Side-chain replacements in a nanobody against a rhodanese-like protein

The target is a rhodanese-like domain-containing protein from Flavobacteriaceae.

Target sequence: MSFLSSLFGINTKKNKAITSLNANQFKTAIATKNVQLLDVRTVSEFKSGHIKGAKNIDSFSSAFNSEIEKLDKQKAVYVYCKSGVRSKQSAKKLAAVGFTEIYNLKHGLLSYK

Starting nanobody, numbered sequentially along the chain: QVQLVESGGGPVEAGGSLRLSCAASGRTSDILKMAWFRQAPGKEREFLSVLNLINGPISIADSVKGRFTMSRDPAKITVYLQMNGLKPEDTAVYYCAARQLGIDGPDYLPSVYGDWGQGTQVTVSS

Predicted structure:
Amino acid sequence: MSFLSSLFGINTKKNKAITSLNANQFKTAIATKNVQLLDVRTVSEFKSGHIKGAKNIDSFSSAFNSEIEKLDKQKAVYVYCKSGVRSKQSAKKLAAVGFTEIYNLKHGLLSYK
Amino acid sequence: QVQLVESGGGPVEAGGSLRLSCAASGRTSDILKMAWFRQAPGKEREFLSVLNLINGPISIADSVKGRFTMSRDPAKITVYLQMNGLKPEDTAVYYCAARQLGIDGPDYLPSVYGDWGQGTQVTVSS
């Protein structure tokens, strides 16, 4: 299966599974217990600082697809990166594999205080 | 707390139309979605429609697709349910519900909605 095949599996109309949240909305949403919080930046970026409780799954890693398959598709998943670009693309991949509640941090860590 | 007030119910003849409104007030900044449900006598609440207030997608239950549509007032936290081609089996109390950020679960389950209106009665006569 190719990366392009995963992208074309995502509904190109308004993807009902994906909501892009601003920083305050994202903070509110992840304040609850046991959230699936993904940092899709590189390992180096993650090690230099990340949101507490985040799991690192590099969006450019060849293992990305296999790693997201280990997550619980019955639960919401919250994704972020530095600027929001990588995480928005990662959200589409998550939708393609069956996640129905996906929350992207709009503008990434650059907007997150 | 969020307070939800439904209006627009009442008696209507079969084949007729009604437009329900739901106005939200209170702590509305954390509302993710607003939904319509109905409950006929002796039955469980039935999901009808949901609107995501943040990115705008609407979902509607297959049982009412083509007859019911949901919309919102862009200037305020008010959602509408336009009901056309009403049938006696549409007789029910219609409820508005709000889902807050951070609550997990599918939209059709009443349990993911933390705030509910008092309901408005719709009675369709033959």

Every structure here, and every rise, fall or lack of change in binding, is an estimate from computation rather than a measurement.

We begin with L32R, in the nanobody's CDR1, and computed binding goes down sharply. In the starting design, our template for now, L32 rests against the target's Y103. With arginine there, the complex has no reliable predicted arrangement. A long, charged side chain is probably a poor substitute for leucine's compact fit against an aromatic ring.

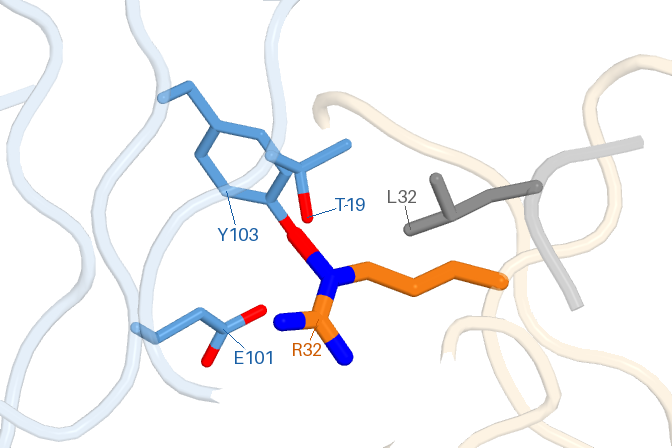
L32R, with the old side chain in gray, the new one in orange, and the target's T19, E101 and Y103 in blue. Here and below, any dashes link polar atoms that lie close in one sampled model; the description keeps to bonds found in a majority of the models.

Next comes D104E, in CDR3, which is predicted to stabilize the complex. The aspartate only grazes the target's loop residue A76. Glutamate, one carbon longer, packs against A76 and hydrogen bonds to its backbone, so reach seems to matter. Contacts with the target's E101 change too: the nanobody's G105 gains a backbone hydrogen bond to it, K33 loses its salt bridge, and the like-charged D107 is no longer close. This candidate becomes the template.

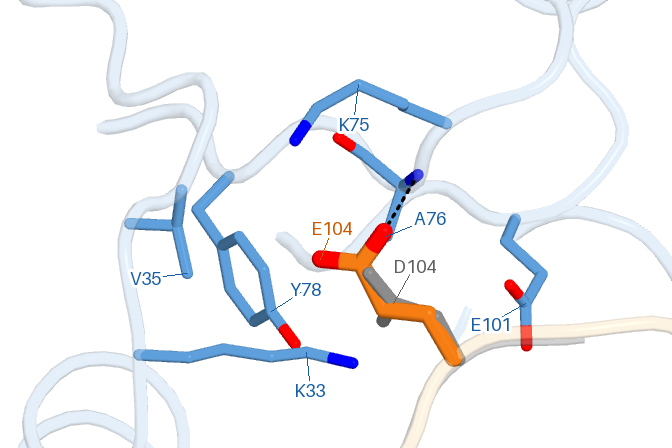
D104E, with target residues including K75, A76, Y78 and E101.

With V112A, further along CDR3, computed binding stays about level. Neither valine nor alanine keeps up any contact with the target, which is probably why trimming the side chain matters so little. We keep the valine.

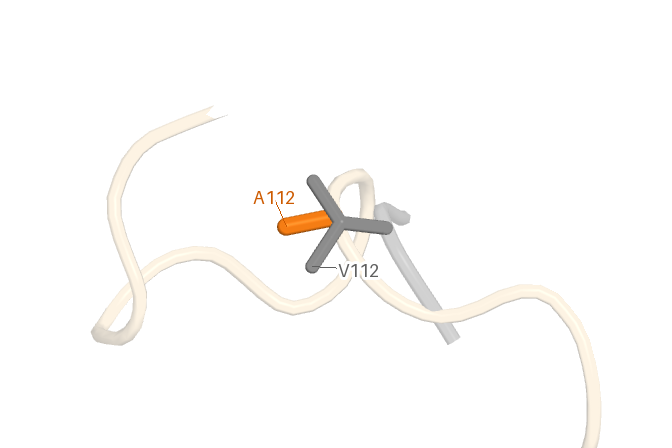
V112A, with no target residue near enough to be drawn.

Back at nanobody position 104, E104F is predicted to destabilize the complex severely. Phenylalanine still lies against the target's A76, but its ring cannot make the hydrogen bond to the backbone. The nanobody's D107 also returns to the vicinity of the target's E101, acid beside acid. It appears that covering A76 is not enough, and the glutamate stays.

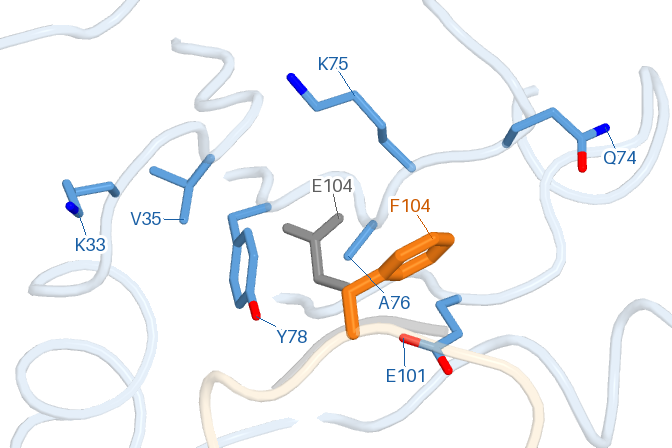
E104F, with target residues including K75, A76, Y78 and E101.

For L32W, computed binding falls a long way. The nanobody's leucine packs against the target's Y103, whereas the tryptophan candidate cannot be placed on the target with any confidence. Tryptophan is largely hydrophobic too, so the likely trouble is its bulk. The template is unchanged.

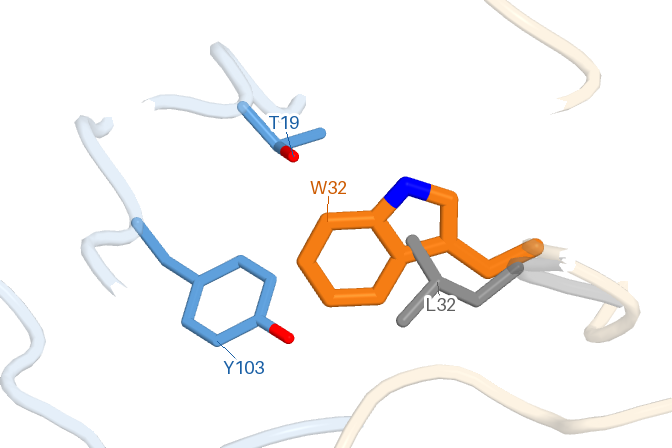
L32W laid onto the template's pose, beside the target's T19 and Y103.

Moving to CDR2, N55Y is predicted to be strongly destabilizing. The nanobody's asparagine hydrogen bonds to the backbone of I18, in a strand of the target. With tyrosine, no dependable binding arrangement emerges. A small amide can approach a backbone closely, and a large ring with a distant hydroxyl presumably cannot reproduce that geometry. Asparagine remains.

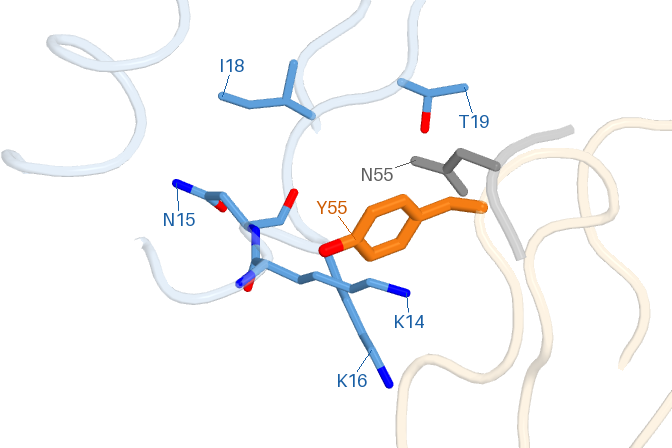
N55Y, with the target's K14, N15, K16, I18 and T19.

The replacement L101N, in CDR3, sends computed binding steeply down. This nanobody leucine packs against the target's L21 and Q25, where a strand and a helix lie together. With asparagine, the position of the nanobody becomes uncertain. The side chains are similar in size, which suggests that this patch needs a nonpolar partner. We hold on to leucine.

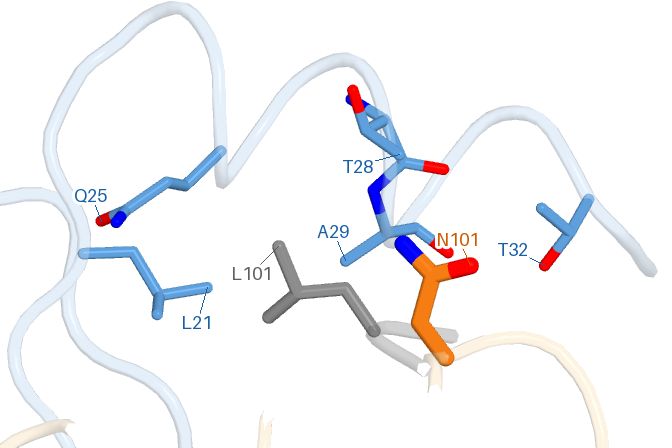
L101N laid onto the template's pose, with the target's L21, Q25, T28, A29 and T32.

With E104A, computed binding goes down. The nanobody's glutamate both packs against the target's A76 and bonds to its backbone, while alanine does neither and merely brushes the target's E101. A methyl group seems too short to reach the loop, and it has no polar end to offer. The template keeps E104.

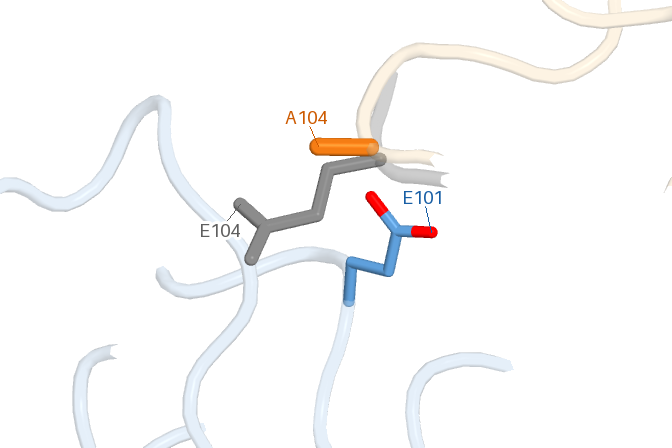
E104A and the target's E101, with the old binder laid onto the new pose.

In CDR2, S59Y is predicted to destabilize the complex. The serine hardly meets the target's K16, and the tyrosine hardly meets its L7, but the nanobody as a whole shifts. Its D30 now packs against the target's T28, its K33 forms a salt bridge with E101, and its N55 bonds to T19. In exchange, the nanobody's P57 and I58 lose their hold on K16, and G105 loses its bond to E101. The new contacts apparently fail to repay the old ones, and we leave this candidate behind.

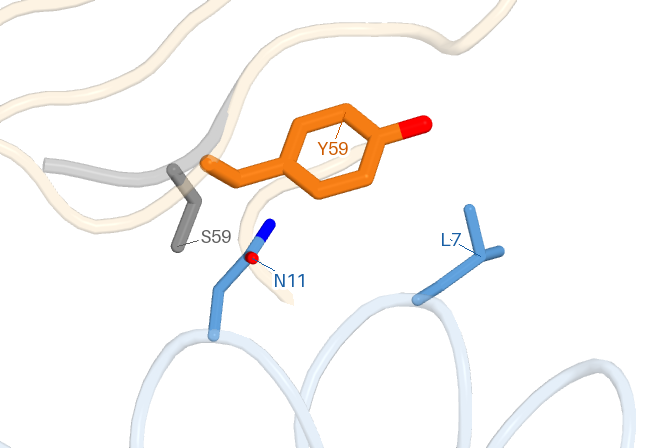
S59Y and the target's L7 and N11, with the old binder laid onto the new pose.

Computed binding goes down with I103N, in CDR3. The nanobody's isoleucine makes only glancing contact with the target's E101, and asparagine makes no lasting contact at all. The nanobody's L101 even gains packing against the target's A29. These contacts do not explain the decline. Isoleucine may help shape the loop, and it stays in the template.

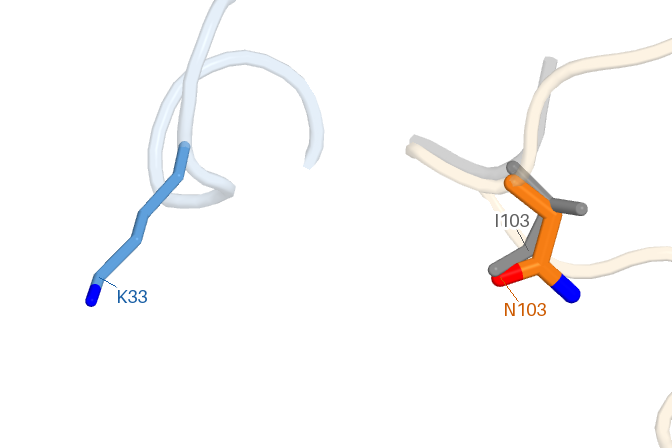
I103N, with the target's K33.

Also in CDR3, R99H is predicted to destabilize the complex greatly. The nanobody's arginine forms a salt bridge with the target's E101, and with histidine the prediction settles on no trustworthy arrangement. Histidine is shorter and mostly uncharged at neutral pH, so it probably lacks both the reach and the charge for this job. Arginine is retained.

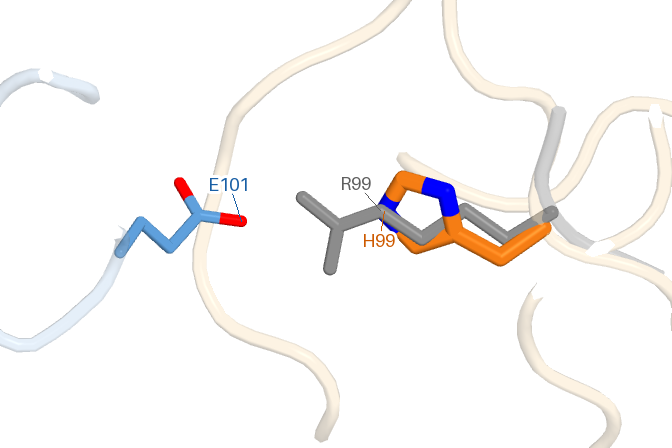
R99H laid onto the template's pose, with the target's E101.

With P57A, in CDR2, computed binding goes up sharply. Alanine packs against the target's K16 just as proline does, and the differences lie elsewhere. The nanobody's K33 regains its salt bridge with the target's E101, N55 adds a hydrogen bond to T19, and L101 extends its packing to A29, while G105 gives up its bond to E101.

Proline restricts the backbone, so removing it may let CDR2 settle more comfortably. Each added contact has also appeared in a candidate that fared worse, so none alone accounts for the gain. This candidate, carrying D104E and P57A, becomes the template.

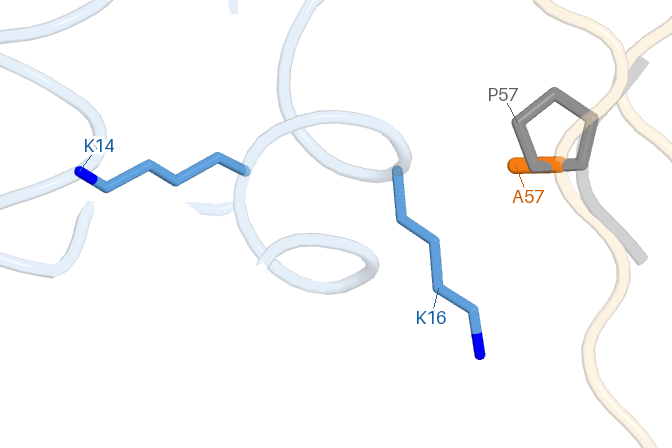
P57A, with the target's K14 and K16.

The replacement D107E, in CDR3, leaves computed binding essentially unchanged. In the current template, the nanobody's D107 lies near the target's E101, and glutamate keeps that same pairing of negative charges. The extra length seems neither to relieve nor to worsen it. We stay with aspartate.

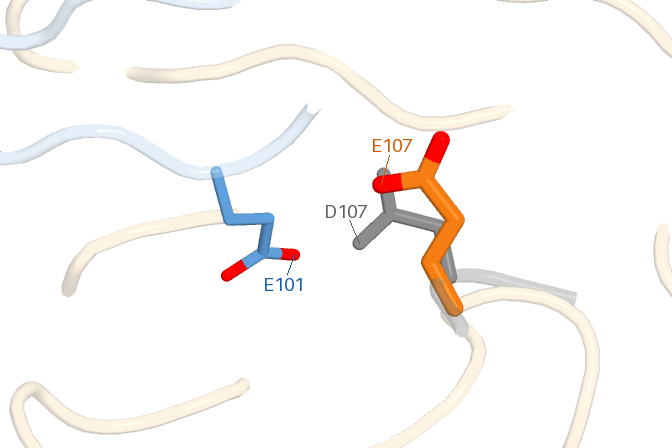
D107E, with the target's E101.

In CDR2, N52G is predicted to destabilize the complex. The nanobody's asparagine hydrogen bonds to the target's T19, and glycine has no side chain to do so. The nanobody's N55 picks up some packing against T19, but its K33 loses the salt bridge with the target's E101. The missing bond, and perhaps a floppier loop, could account for the loss. N52 is kept.

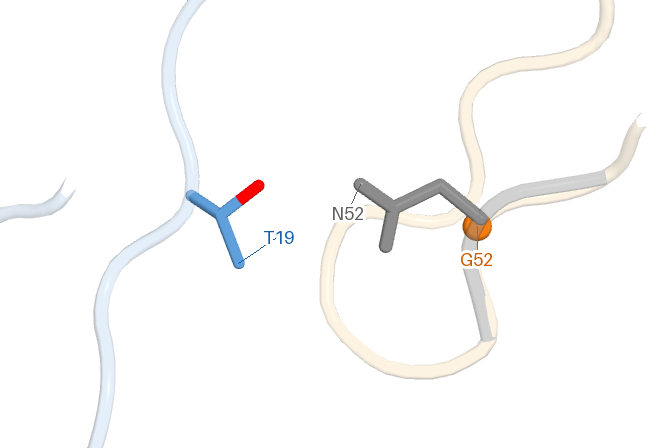
N52G, with the target's T19.

With E104Y, computed binding goes down. Tyrosine preserves the packing against the target's A76 and hydrogen bonds to the target's T32, but it gives up the bond to the A76 backbone. Aspartate, phenylalanine, alanine and tyrosine all lack that backbone bond, and all fare worse than glutamate, which suggests that this particular partner matters. Glutamate stays.

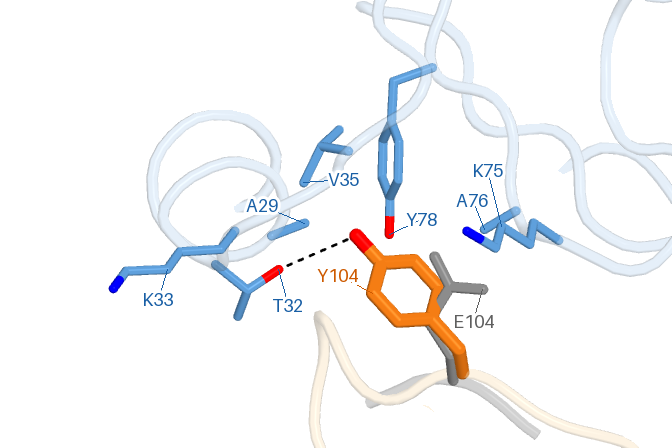
E104Y, with target residues including T32, K75, A76 and Y78.

Returning to CDR1, L32I brings a large drop in computed binding. Isoleucine keeps leucine's contact with the target's Y103 and adds one with T19. Elsewhere, the nanobody's N55 loses its bond to T19, R99 its salt bridge with E101, and E104 its packing against A76. Isoleucine branches closer to the backbone, and that small difference in shape may unsettle the whole fit. The template keeps leucine.

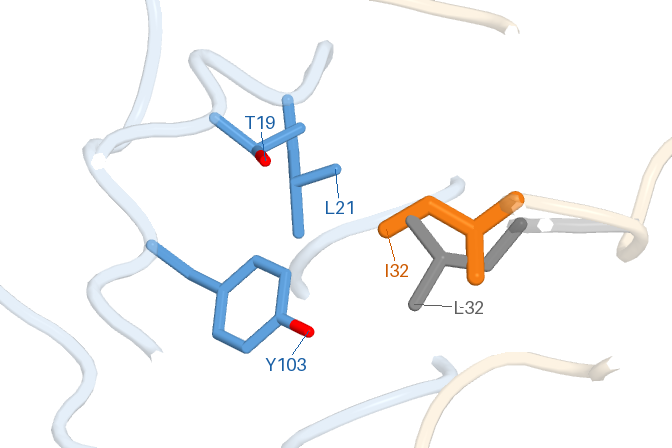
L32I, with the target's T19, L21 and Y103.

At the same position, L32F is predicted to destabilize the complex. Phenylalanine also adds the target's T19 to leucine's contact with Y103. The nanobody's N55 trades its bond to T19 for a backbone hydrogen bond with the target's K14. Around the target's E101, the nanobody's G105 gains a backbone bond, D107 is no longer close, and K33 loses its salt bridge. Touching more of the target does not help here, perhaps because the ring displaces neighboring interactions. Again we keep leucine.

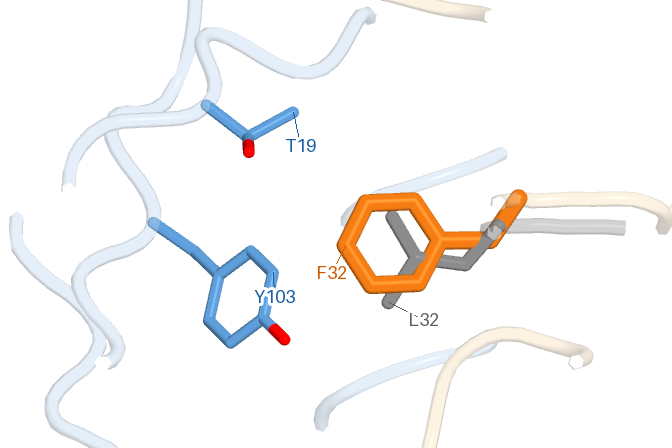
L32F, with the target's T19 and Y103.

For N55D, computed binding goes down heavily. The nanobody's asparagine hydrogen bonds to the target's T19 and I18 backbone, while aspartate only skims K16, I18 and T19. The nanobody shifts, with K33 losing its salt bridge to the target's E101, G105 gaining a backbone bond there, and D107 no longer close by. Aspartate has nearly asparagine's shape but cannot donate a hydrogen bond. Taken with the tyrosine result, this points to a need for a compact donor, and the template stands.

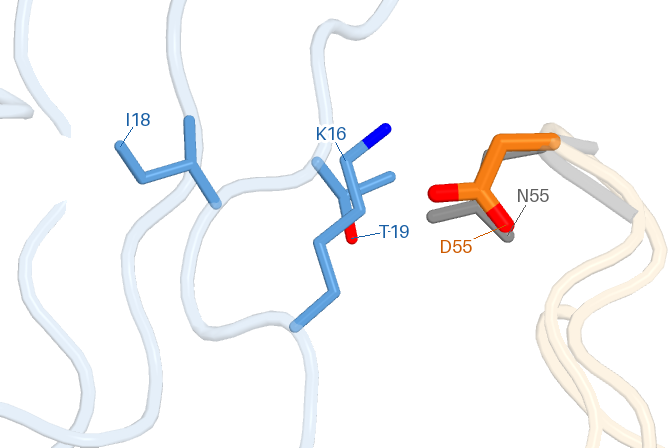
N55D and the target's K16, I18 and T19, with the old binder laid onto the new pose.

The best design overall is the starting nanobody with D104E and P57A. Its computed binding is far above that of the start, and its interface is predicted with confidence.

Final sequence: QVQLVESGGGPVEAGGSLRLSCAASGRTSDILKMAWFRQAPGKEREFLSVLNLINGAISIADSVKGRFTMSRDPAKITVYLQMNGLKPEDTAVYYCAARQLGIEGPDYLPSVYGDWGQGTQVTVSS

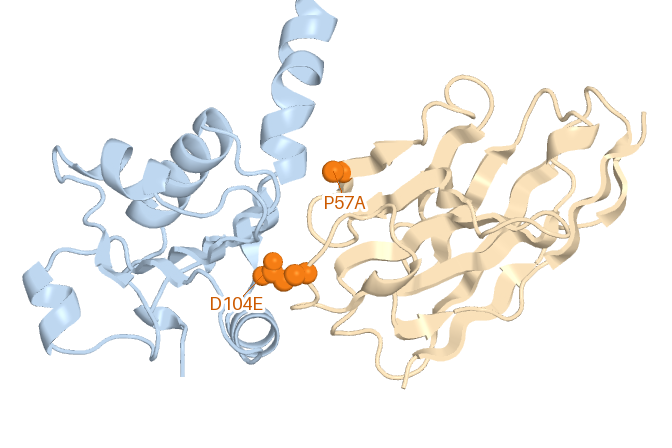
The final complex, with the target in pale blue, the nanobody in pale orange, and the side chains changed by D104E and P57A as orange spheres.

So what does this target want from a binder? Along its strand at I18 and T19, the predictions favor small amides, the nanobody's N52 and N55, with I54 packing against T19. Beside the target's K16, they favor alanine over proline at nanobody position 57, with the backbone of I58 bonding to that lysine.

For packing, they favor leucine: the nanobody's L32 against the target's Y103, where every alternative tried does worse, and its L101 against L21, Q25 and A29. The target's E101 is best met by positive charge, from the nanobody's R99 and K33, although the nearby acid at 107 is tolerated. At the target's A76, the preference is for a glutamate at nanobody position 104, long enough to pack and bond to the backbone.

The predictions argue against aromatic rings at nanobody positions 32, 55, 59 and 104, against asparagine at 101 or 103, and against shortening or removing the side chains at 52, 99 and 104. Even close look-alikes, isoleucine at 32 and aspartate at 55, carry a heavy predicted cost, so the favored side chain is the one with the right shape and bonding chemistry together.